The target was a DUF6438 domain-containing protein from Candidatus Nitrososphaera gargensis, possibly a single domain of it, and the starting design was a 79-residue minibinder.

Target: MCPGACPDYSVFVYGDGRIVYEGRRYVAVKGRREGRILGTRVKQLLDQFYKANYFSLKDRYDAIATDGAITKTSIFADGKTKEVVNCYPSQAPEELYQLEKMIDEISQSGRWVRDQAGQPVLRA

Starting design: HFHVIIRRGKMTKKEKFINLTNAAKELIEEARQGKDLKLRKALFALVMINAEKNFPDDKEKMDEFYKLESEFMAAVAAN

This is the structural model for those sequences.
């Protein structure tokens, strides 16, 4: 869904509400930024992982087309760890796509990823 | 100890190889089960097109794709 100009970045959300962003390409802010969110938002995010039945998902949702985006999610909680690789477009459950969106929404990553008008950045 | 990570971006060549070979293996298994073979043949052809597009000078990777294609054709013939 992002031929040529896919935003390339990582966001880390910690249990104490700390956010770490690392922007790489096609993002308004490159490099490391930090933020914080309220504990209720961390709980909201954890609830979304359970809503998606995350620990029962496949480890990978592969796509035959190779021009698309890839999203990797992972969680470390209560001694359990899981990673899911979603190669778009895929046959992943809608709940995984909603979870991916929710991570960006809760972390407010758009403040670093998109430009001041809220639009995708087309320059590397 | 709790944290969540999301990484978004474009597939690297390594990720494309893993993605395409896994897609091929899933199509082989589906063909062995006799699922909609006409559709699976079309999808496997797309796998091969994208493999050749992304790895045209990589004999080792292309040999793996040709091996998977042979397995796919055998699975189709068995059904």
């Amino acid at each position: 869904m992002c031929p040529g100009a896919c935003p390339d970045y990582s966001v880390f959300v910690y249990g104490d509400g700390r956010i770490v962003y690392e922007g790489r390409r096609y993002v308004a802010v490159k490099g490391r930024r930090e933020g914080r969110i309220l504990g209720t938002r961390v709980k909201q995010l954890l609830d979304q992982f359970y809503k998606a039945n995350y620990f029962s998902l496949k480890d990978r949702y592969d796509a035959i087309a190779t021009d698309g985006a890839i999203t990797k999610t992972s969680i470390f909680a209560d001694g359990k760890t899981k990673e899911v690789v979603n190669c778009y477009p895929s046959q992943a459950p809608e709940e995984l796509y909603q979870l991916e969106k929710m991570i960006d929404e809760i972390s407010q990553s758009g403040r670093w990823v998109r430009d001041q008008a809220g639009q995708p950045v087309l320059r590397a | 100890h709790f944290h969540v990570i999301i990484r978004r971006g474009k597939m690297t060549k390594k990720e494309k190889f893993i993605n395409l070979t896994n897609a091929a293996k899933e199509l082989i298994e589906e063909a062995r089960q006799g699922k909609d073979l006409k559709l699976r043949k079309a999808l496997f052809a797309l796998v091969m097109i994208n493999a050749e597009k992304n790895f045209p000078d990589d004999k080792e990777k292309m040999d793996e794709f040709y091996k998977l294609e042979s397995e796919f054709m055998a699975a189709v013939a068995a059904n």

The binder's first strand lay between two target strands, pairing through its backbone with the stretches from Tyr9 to Gly15 and from Ile70 to Phe76. Its Phe2, Val4 and Ile6 reached toward the target's helices. Farther along, binder helices 1 and 2 met the target loop around Asp62, Ala63, Ile64 and Thr66.

All structures and effects on binding described here came from computation, with no experiment behind them. Each step made swaps in the template, the best binder up to that point.

## Step 1: positions 5 and 6

With tryptophan in place of Ile5 and tyrosine in place of Ile6, the binder was predicted to engage the target more strongly than the starting design. Trp5 kept its contact with target Phe12 and also reached Lys72. Tyr6 lay against target Tyr9 and hydrogen-bonded to Asp104, which isoleucine's side chain cannot do. Binder Arg7 also gained a salt bridge to target Asp8. Both swaps entered the template.

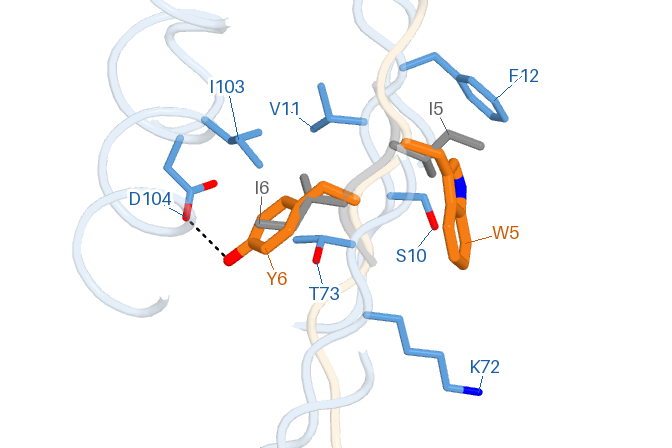
Tyr6 and Trp5 replacing isoleucines near target Phe12, Lys72 and Asp104, with old side chains gray, new ones orange and target residues blue. Only one of the repeated predictions is pictured each time, with dashes for its possible hydrogen bonds; only those that persist from model to model count as bonds in the text.

## Step 2: positions 4 and 7

For leucine in place of Val4 and glutamine in place of Arg7, the predicted outcome was a loss of affinity. Leu4 stayed against target Leu45 and Phe49 but traded Ile75 for Val13 and Ile103. Gln7 escaped the like charges of target Arg24 and Lys72 but gave up the Asp8 salt bridge. Either swap could have been responsible.

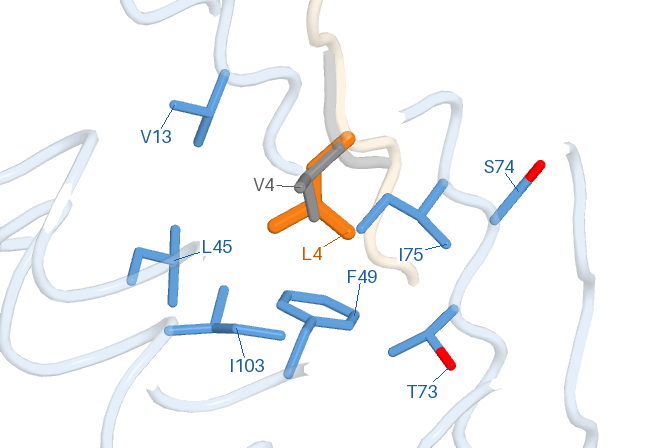
Leucine in place of Val4, among target Val13, Leu45, Phe49 and Ile75.

## Step 3: positions 10 and 15

Compared with the template, the binder carrying arginine in place of Lys10 and lysine in place of Glu15 showed a large loss of predicted affinity. Arg10 added hydrogen bonds to the target backbone at Cys2, Pro3 and Gly4. On helix 1, however, Lys15 put a positive charge where glutamate had paired with target Lys72, and it only grazed Ile70. That reversal was the likelier cost.

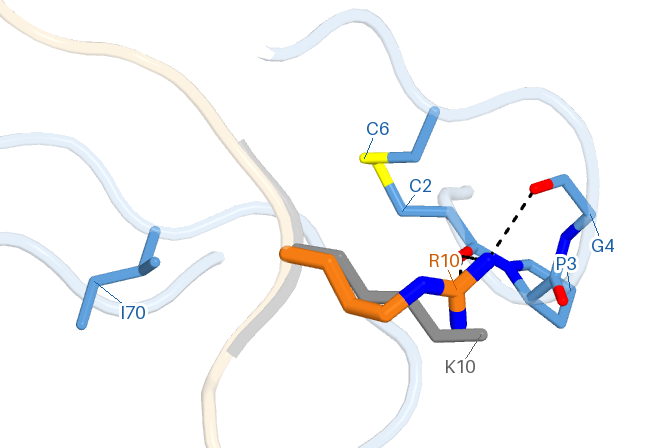
Arginine in place of Lys10, beside target Cys2, Pro3, Gly4 and Cys6.

## Step 4: positions 2 and 9

With alanine in place of both Phe2 and Gly9, the binder underperformed the template in the prediction. Ala2 was too short to keep the ring's contacts with target Val42 and Ile75, probably leaving a hydrophobic patch underfilled. Ala9 preserved the backbone pairing with target Ile70 and added contact with Asp8.

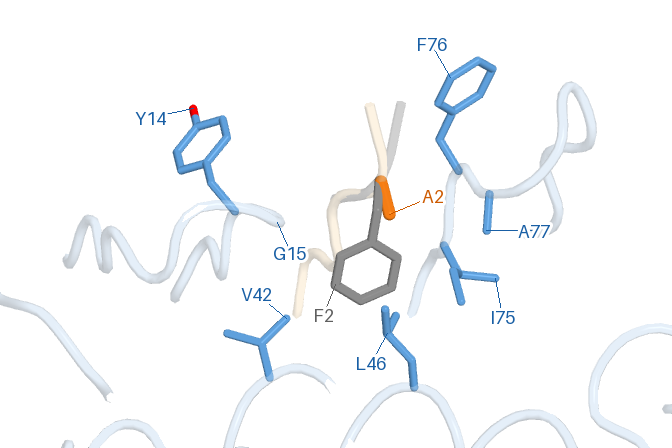
Alanine in place of Phe2, near target Val42, Leu46, Ile75 and Ala77.

## Step 5: positions 4 and 47

The model suggested that glutamine in place of Val4 and isoleucine in place of Val47 left affinity lower than before. Gln4 brought a polar amide against target Leu45 and Phe49 and, like leucine earlier, lost Ile75. On helix 2, Ile47 touched target Ile64 as valine had, so suspicion fell mainly on position 4.

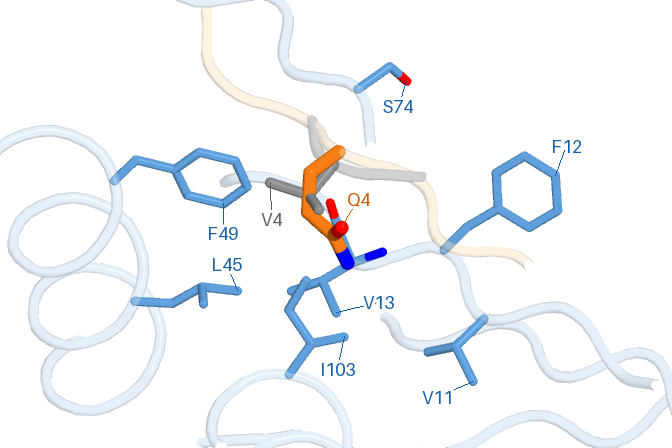
Glutamine in place of Val4, near target Val13, Leu45 and Phe49.

## Step 6: positions 5 and 19

Modeling suggested that, given threonine in place of Trp5 and serine in place of Asn19, the binder gained affinity. Thr5, a residue that favors strands, kept target Phe12 while releasing Lys72. Ser19 retained the hydrogen bond to the backbone of target Ala63 with less packing, and binder Asn22 gained one to target Asp62. The large ring at position 5 thus appeared dispensable. Both swaps were carried forward.

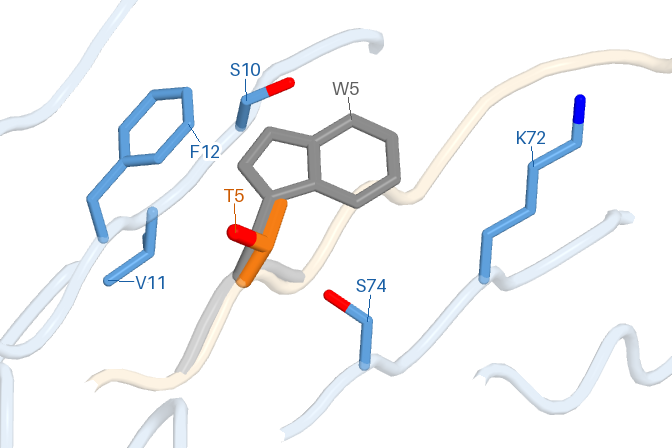
Threonine in place of Trp5, near target Phe12, Lys72 and Ser74.

## Step 7: positions 6 and 8

The variant with phenylalanine in place of Tyr6 and glutamine in place of Arg8 was predicted to engage the target less strongly than the template. Without the hydroxyl, Phe6 lost the hydrogen bond to target Asp104, along with packing on Val11. Gln8 kept arginine's contacts with target Tyr9 and Thr71. The missing hydroxyl was a plausible cause, though it was not tested alone.

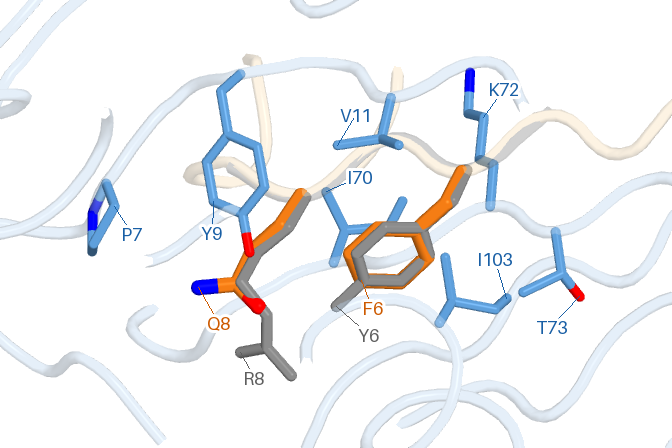
Phenylalanine in place of Tyr6 and glutamine in place of Arg8, near target Tyr9, Val11 and Ile103.

## Step 8: positions 1 and 8

For tyrosine in place of His1 and glutamine in place of Arg8, the computed outcome was reduced affinity. Either residue at position 1 merely brushed the target. Gln8 added a hydrogen bond to target Tyr9, while binder Tyr6 slipped off target Val11. The contacts explained little, but Gln8 had now appeared in successive setbacks, so it may have contributed to the previous one.

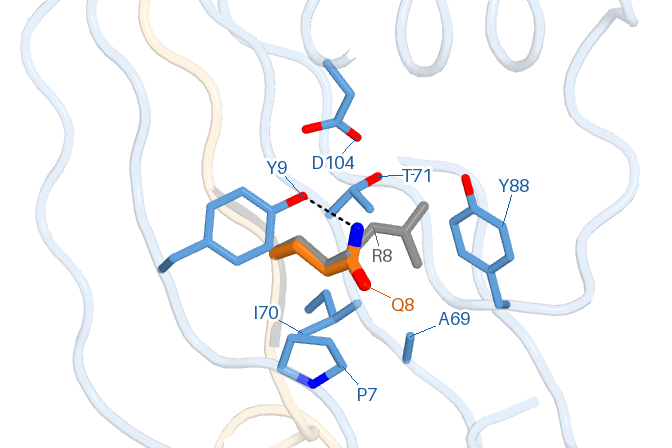
Glutamine in place of Arg8, near target Tyr9, Thr71 and Asp104.

## Step 9: positions 15 and 18

Relative to the template, the binder with alanine in place of Glu15 and valine in place of Ile18 showed lower predicted affinity. Ala15 surrendered the salt bridge to target Lys72 and most of the contact with Ile70. Val18 gained packing on target Arg60, apparently too little to compensate.

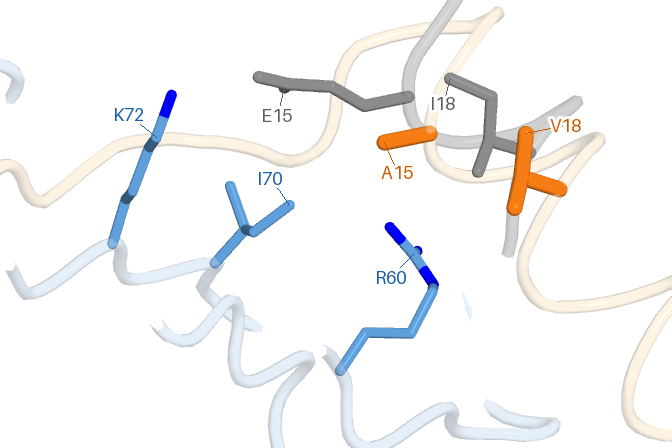
Alanine in place of Glu15 and valine in place of Ile18, near target Arg60, Ile70 and Lys72.

## Step 10: positions 2 and 16

With tryptophan in place of Phe2 and leucine in place of Lys16, the binder fell far below the template in predicted affinity. Trp2 kept most of phenylalanine's neighbors but lost target Ile75, perhaps because the larger ring fitted less well. Leu16 still lay on target Thr66. These modest changes did not account for so large a drop.

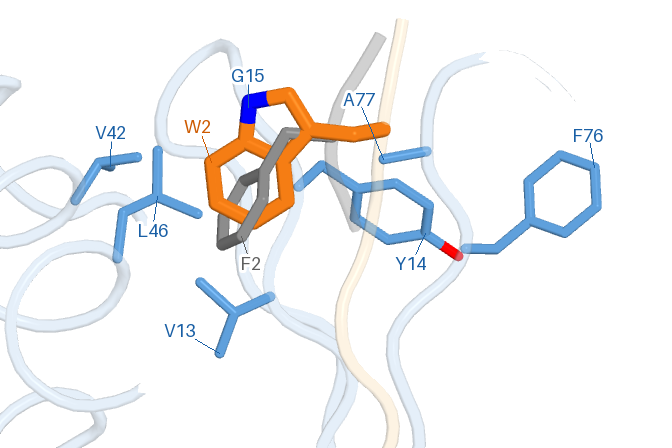
Tryptophan in place of Phe2, near target Gly15, Val42, Leu46 and Ala77.

## Step 11: positions 11 and 23

The model indicated that phenylalanine in place of Met11 and asparagine in place of Ala23 left affinity much lower. Phe11 added target Thr66, Gly68 and Ala69 to methionine's contacts, and Asn23 hydrogen-bonded to the backbone of target Ala63. Meanwhile binder Asn50 lost its bond to the backbone of target Ile64. The added bulk may have disturbed how the helices sat on this loop.

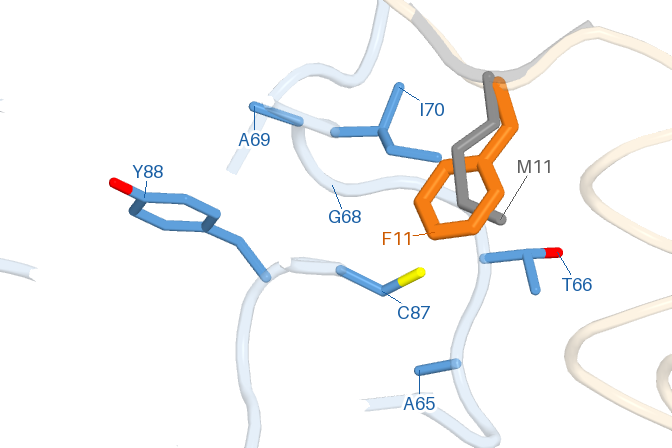
Phenylalanine in place of Met11, near target Thr66, Gly68, Ile70 and Cys87.

## Step 12: positions 7 and 15

Modeling suggested that, with glutamine in place of Arg7 and histidine in place of Glu15, the binder roughly retained its affinity. The salt bridges to target Asp8 and Lys72 disappeared, but so did Arg7's like-charge neighbors, and His15 hydrogen-bonded to target Arg60 while staying on Ile70. Gains and losses may have canceled, and neither bridge looked essential. The template stayed as it was.

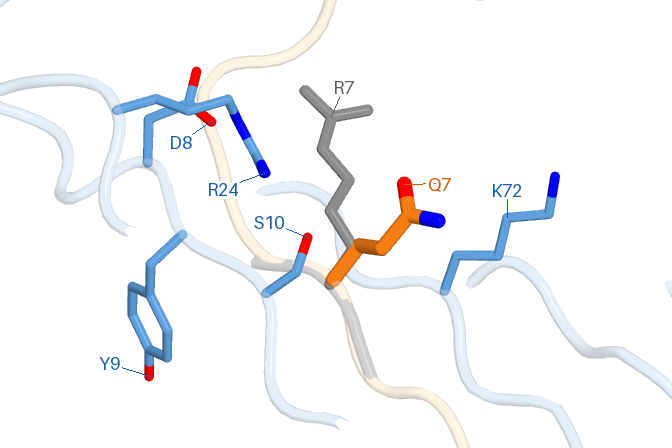
Glutamine in place of Arg7, near target Asp8, Arg24 and Lys72.

## Step 13: positions 15 and 47

The variant with lysine in place of both Glu15 and Val47 was predicted to engage the target far less strongly than the template. Lys15 again removed the salt bridge and brought positive charge near target Lys72. Lys47 scarcely reached target Ile64, and binder Leu20 lost that contact too. Charge reversal and poorer hydrophobic cover could both have contributed.

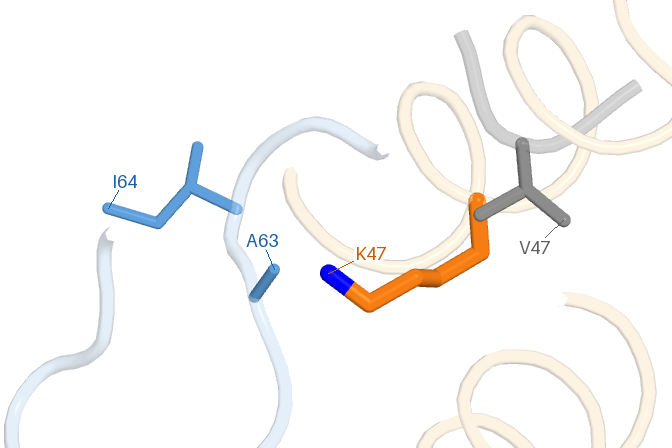
Lysine in place of Val47, beside target Ala63 and Ile64.

## Step 14: positions 6 and 16

For isoleucine in place of both Tyr6 and Lys16, the predicted result was weaker binding. Ile6 no longer reached target Tyr9 or Asp104, although binder Arg8 recovered hydrogen bonds to target Tyr9, Thr71 and the Glu100 backbone. Ile16 kept its contact with target Thr66, leaving the loss of tyrosine as the more visible cost.

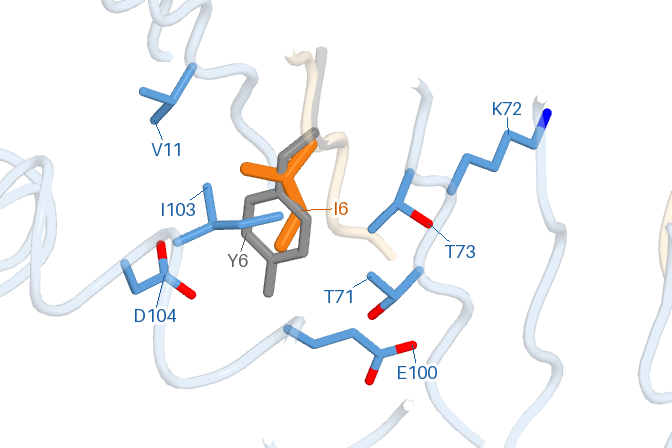
Isoleucine in place of Tyr6, near target Val11, Thr73, Ile103 and Asp104.

## Step 15: positions 20 and 43

Against the template, the binder carrying tyrosine in place of Leu20 and glutamine in place of Leu43 showed a steep loss of computed affinity. Tyr20 gained a hydrogen bond to the backbone of target Ala65 but left Thr66, and Gln43 hardly touched target Ile64. Both leucines had covered that isoleucine, a role for which more polar side chains were probably less suited.

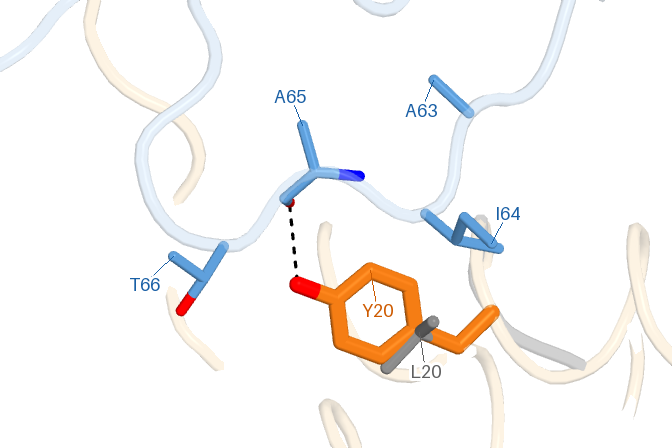
Tyrosine in place of Leu20, beside target Ala63, Ile64, Ala65 and Thr66.

## Step 16: positions 5 and 6

With isoleucine in place of both Thr5 and Tyr6, restoring the starting residues, the binder was predicted to underperform the template. Ile5 made the same contacts as threonine, while Ile6 again lacked the bond to target Asp104. Every variant that gave up Tyr6 had now ranked lower, which supported its value, although each carried a second swap.

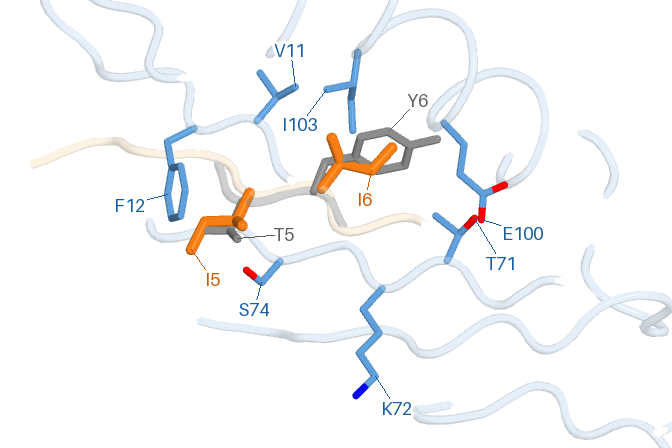
Isoleucines in place of Tyr6 and Thr5, near target Val11, Phe12 and Ile103.

## Step 17: positions 16 and 22

The model suggested that leucine in place of Lys16 and glutamine in place of Asn22 left affinity far lower than before. The longer Gln22 lost the hydrogen bond to target Asp62, though binder Ser19 picked one up. Leu16 stayed on target Thr66, but binder Leu20 and Asn54 lost hold of it. Leu16 had also accompanied the large drop in step 10, making it a suspect.

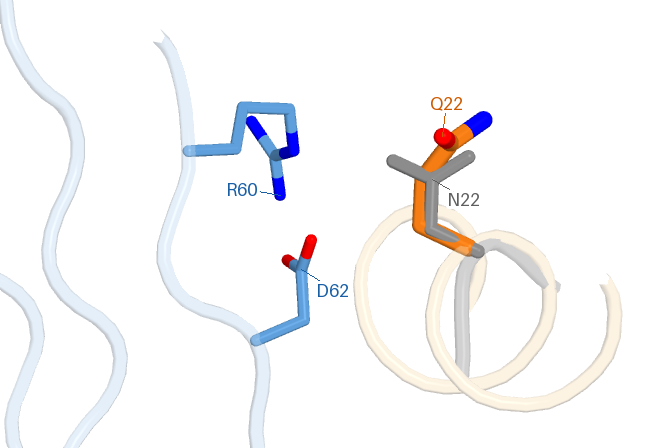
Glutamine in place of Asn22, beside target Arg60 and Asp62.

## Step 18: positions 19 and 47

In the modeling, histidine in place of Ser19 and tyrosine in place of Val47 cost the binder a great deal of affinity. His19 added hydrogen bonds to target Asp62 and the Ala65 backbone, and Tyr47 bonded to the Ile64 backbone. Yet neither position 47 nor binder Leu20 still packed on target Ile64. As in step 13, uncovering it may have outweighed the new polar contacts.

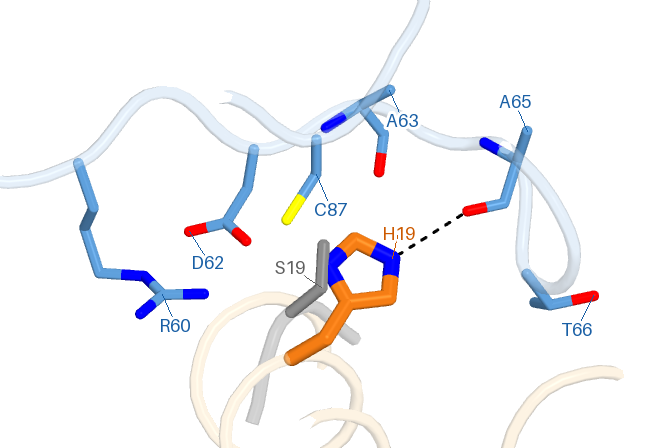
Histidine in place of Ser19, near target Asp62, Ala63, Ala65 and Cys87.

## Step 19: positions 19 and 23

The variant with threonine in place of Ser19 and serine in place of Ala23 was predicted to engage the target more strongly than the template. Thr19 kept the bond to the backbone of target Ala63, added one to Asp62, and packed on Asp62 and Cys87. Ser23 also bonded to the Ala63 backbone, where alanine had made only glancing contact. Small hydroxyl side chains seemed to satisfy this loop without crowding it, and both swaps were kept.

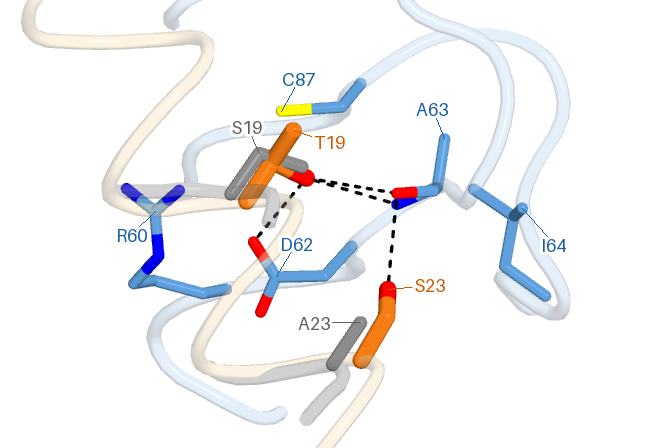
Threonine in place of Ser19 and serine in place of Ala23, near target Asp62, Ala63 and Cys87.

## What the target wants from a binder

The design from step 19 was the best overall, differing from the start by Thr5, Tyr6, Thr19 and Ser23. Its interface was modeled with confidence, and its predicted binding was far better than the starting design's.

Final design: HFHVTYRRGKMTKKEKFITLTNSAKELIEEARQGKDLKLRKALFALVMINAEKNFPDDKEKMDEFYKLESEFMAAVAAN

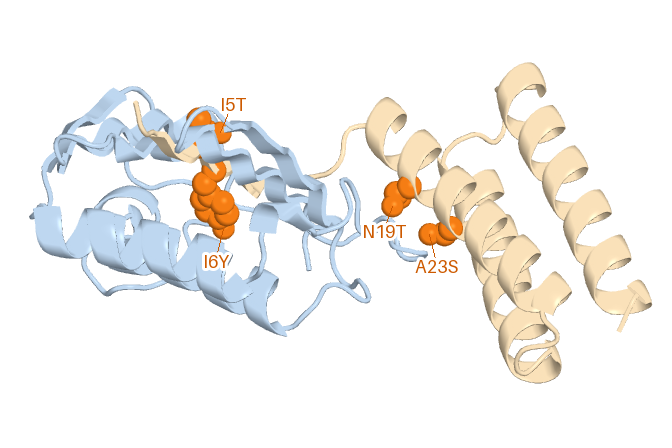
The final complex, with the target pale blue, the binder pale orange and side chains that differ from the start as orange spheres.

Because swaps came in pairs, single-position preferences remained inferences. The predictions favored a binder strand paired along both sides, with Phe2 and Val4 filling the hydrophobic patch around target Ile75, Thr5 against target Phe12, and Tyr6 offering both a ring and a hydrogen bond to target Asp104. They also favored keeping Arg8 beside target Tyr9 and Met11 on target Ile70.

On the helices, they favored aliphatic Leu20, Leu43 and Val47 around target Ile64, and compact polar Thr19, Asn22 and Ser23 facing target Asp62 and Ala63. Position 15 did well as glutamate opposite target Lys72, with histidine tolerated alongside Gln7.

The predictions weighed against lysine at position 15, leucine or isoleucine at 16, resizing positions 2 and 4, and bulky or charged replacements around the target's Ile64 loop, even when these brought extra hydrogen bonds.